The target, a DinB-like domain-containing protein from Paenibacillus: MDTTITRNNDEIRRNFELTLERYLQELELMSDAQLSYKPSDIEWSVGQMYQHLIQSAMKMHLANVRLCISADEDSGKKKNQGKTETGEAVFAQTSFPPIRIRVPASPEYTPLQPDGRESIIQGFNEVSDEMRRMELLLEGTTQECTLAHPSFGGLNAEEWFALVEMHYRHHFLQLERLKMAWEERVQR

The starting design, a 63-residue minibinder: EEEEIDLSKMTEEEQKEFLARHFPDFREFMGSSSSSSFSSAEDISDEELRAGLKFLALFERAQ

The site had several parts. Binder residues 3 to 7 ran alongside the target's Pro98 to Arg102, pairing backbone to backbone, with acidic side chains meeting its arginines. Binder phenylalanines gathered around target Met60 and Pro150. The binder's third helix lay against target Tyr109, and its tail reached target His167 and Phe96. Every structure and outcome here was computed, and no binding was measured.

The first design combined Pro24 to Asp, Glu28 to Arg and Arg61 to Asn, and was predicted to be tolerated. In the tail, Asn61 gave up arginine's contact with target Phe96 for a hydrogen bond to the backbone of target Ile101. Arg28 lost the contact with target Ala148, and position 24 stayed peripheral. Gains and losses may have cancelled, and the start remained the working design.

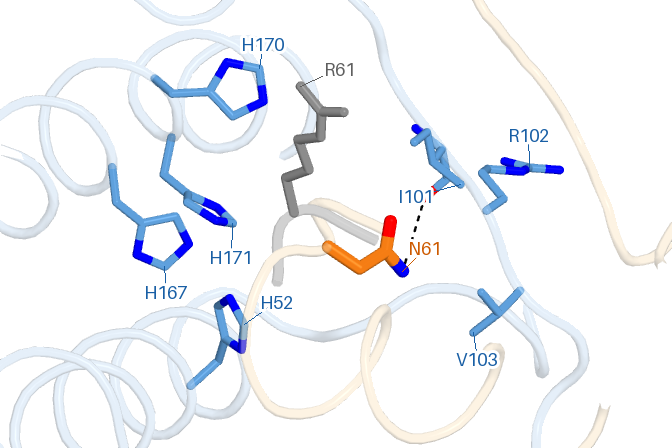
Arg61 to Asn near target Ile101 and His170, with the old side chain gray, the new one orange and target residues blue. Here and below, any dashes link polar atoms that lie close in one sampled model; the text follows the consensus of the predictions, so the two can differ.

With Asp25 to Gly, Leu56 to Ile and Leu58 to Arg, predicted binding was essentially unchanged. Gly25 kept the backbone hydrogen bond to target Pro150, which requires no side chain. In the third helix, Ile56 settled against target Ile101 and Val103, while Arg58 lost leucine's contacts with target Tyr109 and Pro111. Nothing was carried forward.

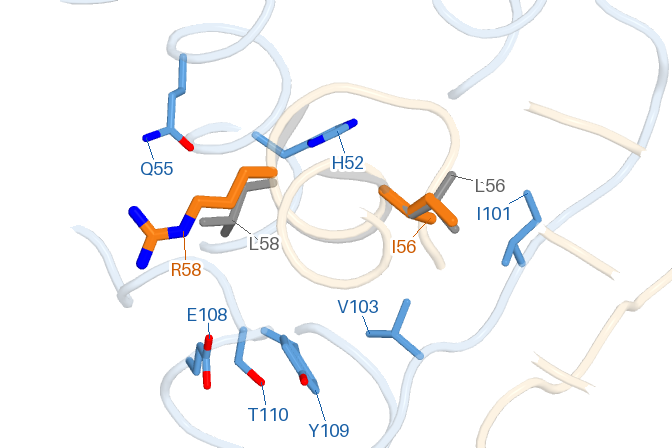
Leu58 to Arg and Leu56 to Ile near target Ile101, Val103 and Tyr109.

Glu2 to Arg, Leu58 to Lys and Glu60 to Gln were predicted to impair binding severely, and the binder could not be placed reliably. Glu2 had formed a salt bridge with target Arg177, so an arginine there might be repelled. The tail also lost a negative charge near target His167, and either change could have mattered.

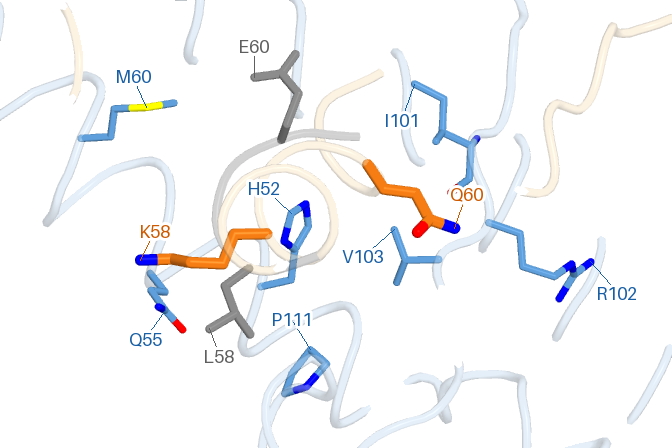
Glu60 to Gln and Leu58 to Lys, overlaid on the earlier pose, near target His52 and Gln55.

Predicted binding was weaker with Leu7 to Asn, His22 to Glu and Phe29 to Tyr. Glu22 and Tyr29 kept their predecessors' contacts. Asn7 still hydrogen-bonded to the backbone of target Arg102 but no longer covered target Ile101 and Val103, making this lost hydrophobic contact the likeliest cost.

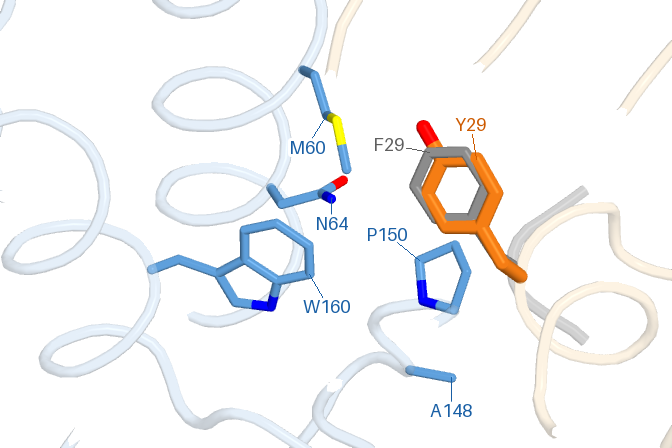
Phe29 to Tyr beside target Met60 and Pro150.

The design with Ser8 to Pro, Glu28 to Ala and Phe29 to Leu was computed to be unfavorable. Pro8 widened its contact along target Arg102 to Pro104, while Ala28 only grazed target Ala148. Leu29 still reached target Met60 and Pro150, though it may have covered them less well than a flat ring.

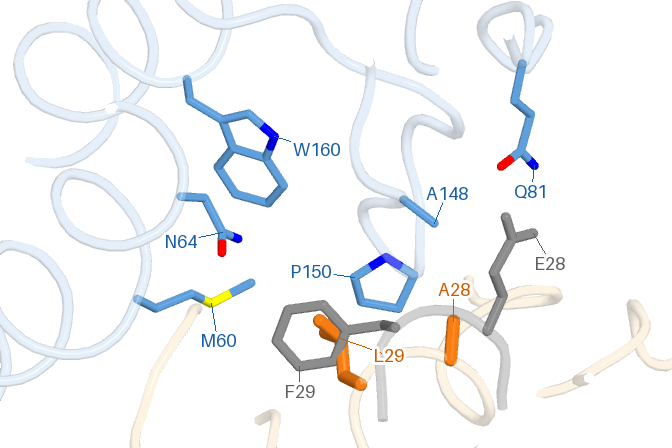
Phe29 to Leu and Glu28 to Ala near target Met60, Ala148 and Pro150.

Glu1 to Ala, Glu3 to Met and Phe59 to Arg were predicted to be highly damaging, leaving no dependable model of the complex. Glu1 had been marginal, and Glu3 had bonded through its backbone. Phe59 had rested on target Met60, so replacing its ring with a charge is a plausible cause.

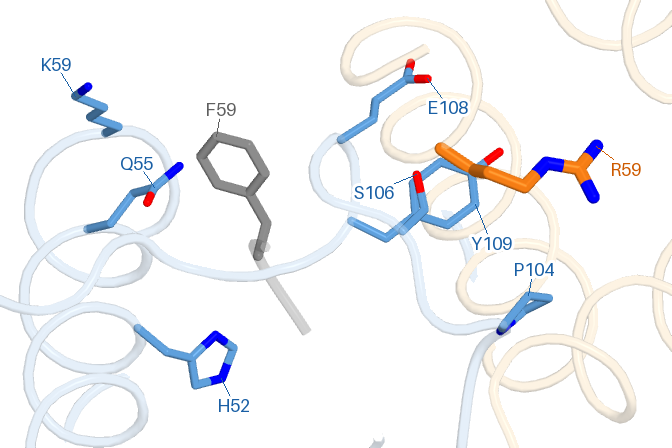
Phe59 to Arg, overlaid on the earlier pose, near target Gln55 and Lys59.

Next came Leu7 to Tyr, Glu60 to Gln and Arg61 to Lys, for which predicted binding was far weaker and the binder's position uncertain. Tyrosine may have been too bulky for leucine's place on target Ile101 and Val103. Gln60 had now appeared in two severe declines, casting suspicion on the lost charge without isolating it.

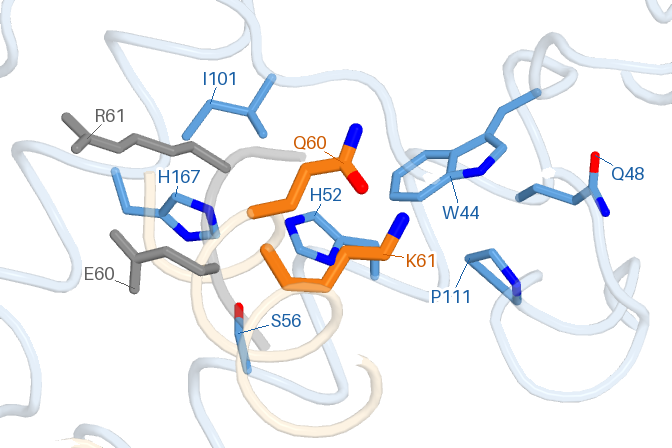
Arg61 to Lys and Glu60 to Gln, overlaid on the earlier pose, near target His52 and His167.

Glu3 to Trp, Leu56 to Val and Ala57 to Asp were computed to be strongly unfavorable, again with no trustworthy arrangement. Ala57 had sat against target Tyr109. Aspartate is costly to bury and a poor helix former, which may explain the result.

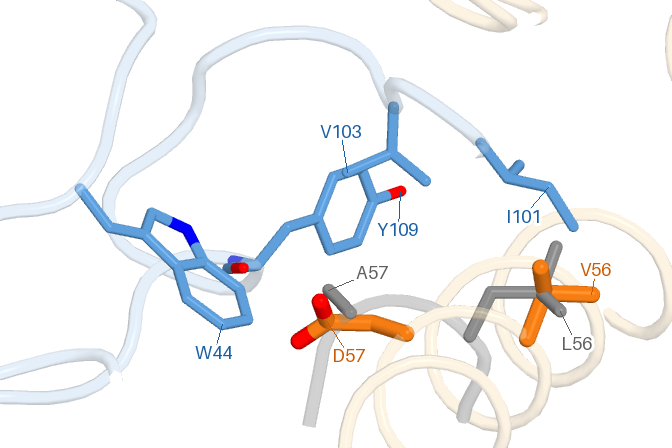
Ala57 to Asp and Leu56 to Val, overlaid on the earlier pose, near target Val103 and Tyr109.

Together, Phe29 to Leu, Arg50 to Phe and Leu56 to Ala were predicted to impair binding. Phe50 gained contact with target Glu108 and Tyr109, and position 56 still only brushed target Val103. The contacts do not explain the decline, although Leu29 had also been present in an earlier weaker design.

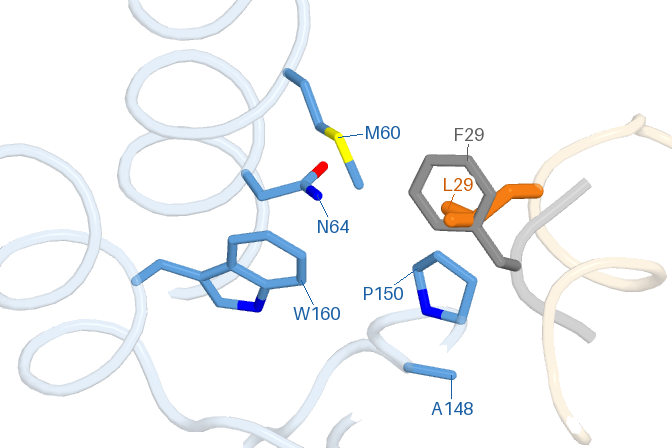
Phe29 to Leu beside target Met60 and Pro150.

Phe23 to Tyr, Phe29 to Tyr and Arg61 to Leu were predicted to be advantageous, and this became the working design. Leu61 kept the contact with target Phe96 and added target Ile101 and His170, surroundings that plausibly suit a nonpolar side chain. Both tyrosines preserved their ring contacts, and Tyr29 also reached target Ala148. The credit cannot be divided, but Tyr29 now seemed a less likely cause of the decline seen with Asn7.

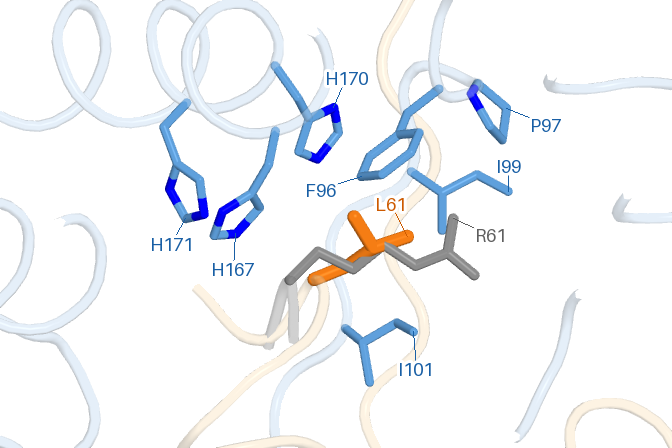
Arg61 to Leu among target Phe96, Ile101 and His170.

On this background, Phe26 to Leu, Leu56 to Ile and Glu60 to Asp made predicted binding stronger, and all were carried forward. Leu26 stayed on target Pro150, while Ile56 added target Ile101 to its contact with Val103. Asp60 kept the charge and the backbone bond to target His167 but lost bonds to target His52 and His149. Nearby, binder Ala57 bonded to His52 and binder Phe55 met His149. Closer nonpolar packing may have helped, though Ile56 had earlier been part of a neutral design.

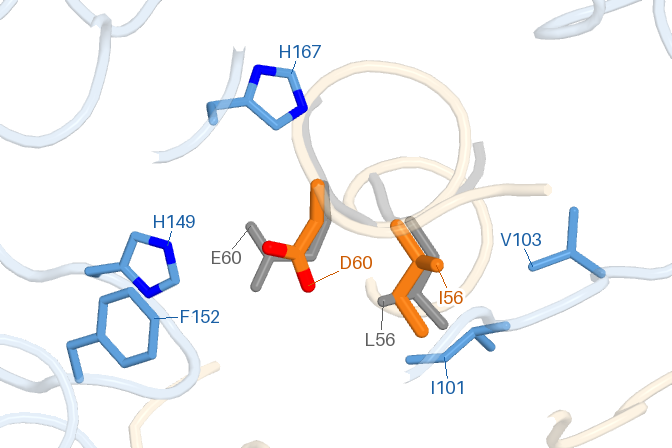
Glu60 to Asp and Leu56 to Ile near target Ile101, Val103 and His167.

Phe55 to Leu, Ile56 to Leu and Asp60 to Glu were predicted to be very damaging. Phe55 had spanned target Met60, His149 and Pro150, whereas neither Leu55 nor Leu56 held a lasting target contact. Glu60 regained its bond to His149. Because Leu56 and Glu60 had both served in earlier working designs, the missing ring at position 55 was the chief suspect.

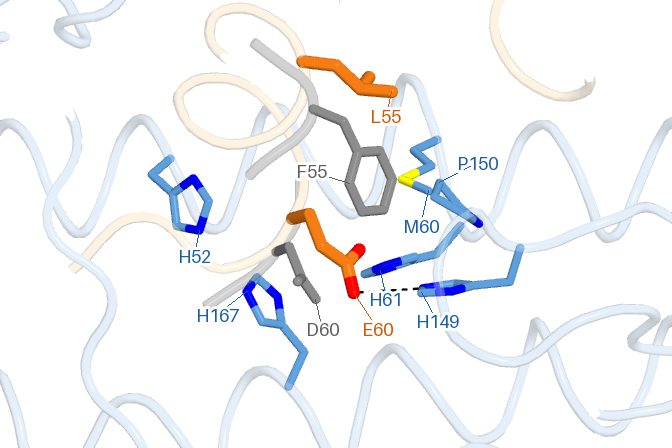
Asp60 to Glu and Phe55 to Leu near target Met60, His149 and Pro150.

Ser32 to Lys, Ser34 to Pro and Arg50 to Glu were computed to be neutral and were not kept. Loop positions 32 and 34 stayed clear of the target. Glu50 gained a hydrogen bond to target Tyr109 but approached the like-charged target Glu108, effects that may have offset each other.

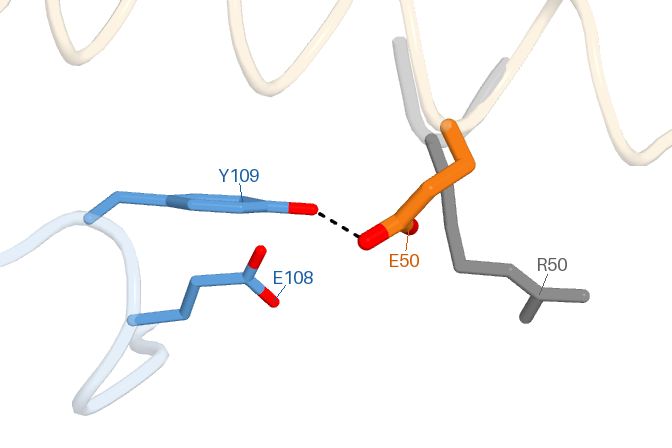
Arg50 to Glu beside target Glu108 and Tyr109.

Predicted binding also held steady with Glu3 to Ile, Asp25 to Asn and Leu58 to Lys, so the working design stood. Ile3 preserved the strand pairing. Asn25 lost contact with target Gln81 and Gly153 but kept its backbone bond to Pro150. Lys58 retained leucine's contacts with target His52 and Tyr109, suggesting that it had not driven the severe decline seen with Arg2 and Gln60.

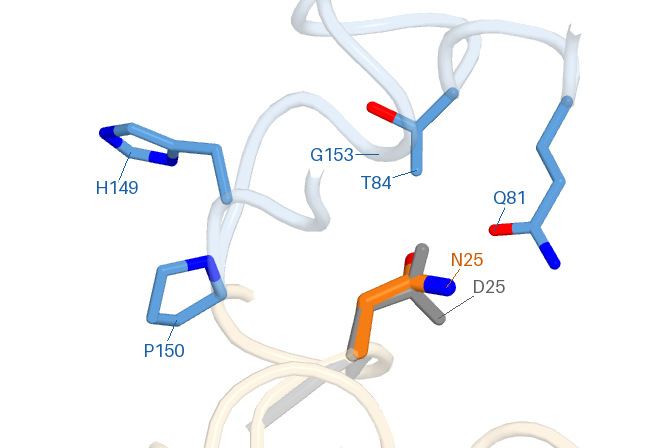
Asp25 to Asn near target Gln81, Pro150 and Gly153.

Ile5 to Val, Leu26 to Phe and Gln63 to Met were computed to be unfavorable. The shorter Val5 kept the strand's hydrogen bonds but lost target Ile99. Met63 exchanged contacts with target Trp44 and Arg177 for one with Arg100. Phe26 still met target Pro150, but binder Phe55 lost target His149. Any of these losses could have contributed.

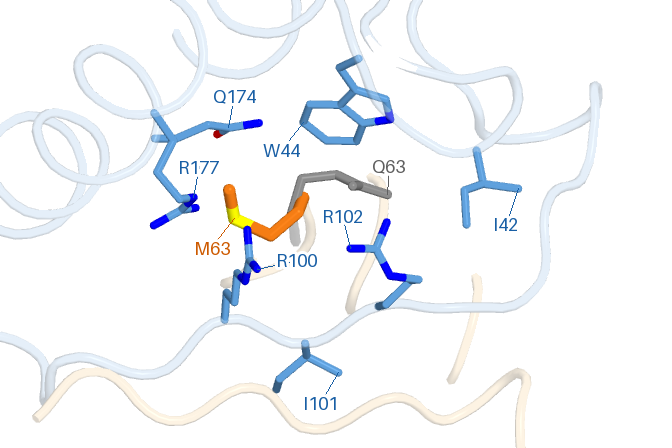
Gln63 to Met near target Trp44, Arg100 and Arg177.

The best design overall carried Phe23 to Tyr, Phe26 to Leu, Phe29 to Tyr, Leu56 to Ile, Glu60 to Asp and Arg61 to Leu. Its interface was modelled with confidence, and its predicted binding was far stronger than at the start.

Its sequence: EEEEIDLSKMTEEEQKEFLARHYPDLREYMGSSSSSSFSSAEDISDEELRAGLKFIALFDLAQ

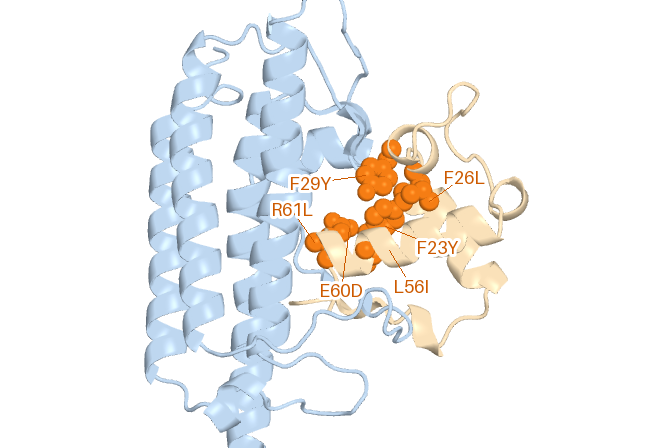
The final complex, with the target pale blue, the binder pale orange and the changed side chains as orange spheres.

For this target, the predictions favor a binder strand paired with its Pro98 to Arg102, with acids at binder positions 2, 4 and 6 facing its arginines. They favor aliphatic side chains at 5, 7, 56 and 61 around target Ile99, Ile101, Val103 and Phe96. Around target Met60 and Pro150, they favor rings at binder positions 23, 29, 55 and 59, with leucine at 26. A small residue at 57 and an acid at 60 also appear preferred, while positions 25, 32, 34 and 58 accepted substitutions.

Since mutations always came in groups, the cautions are inferences. The predictions argue against leucine in place of the rings at 29 or 55, a charge at 57 or 59, a polar or bulky residue at 7, and removal of the negative charge at 2 or 60.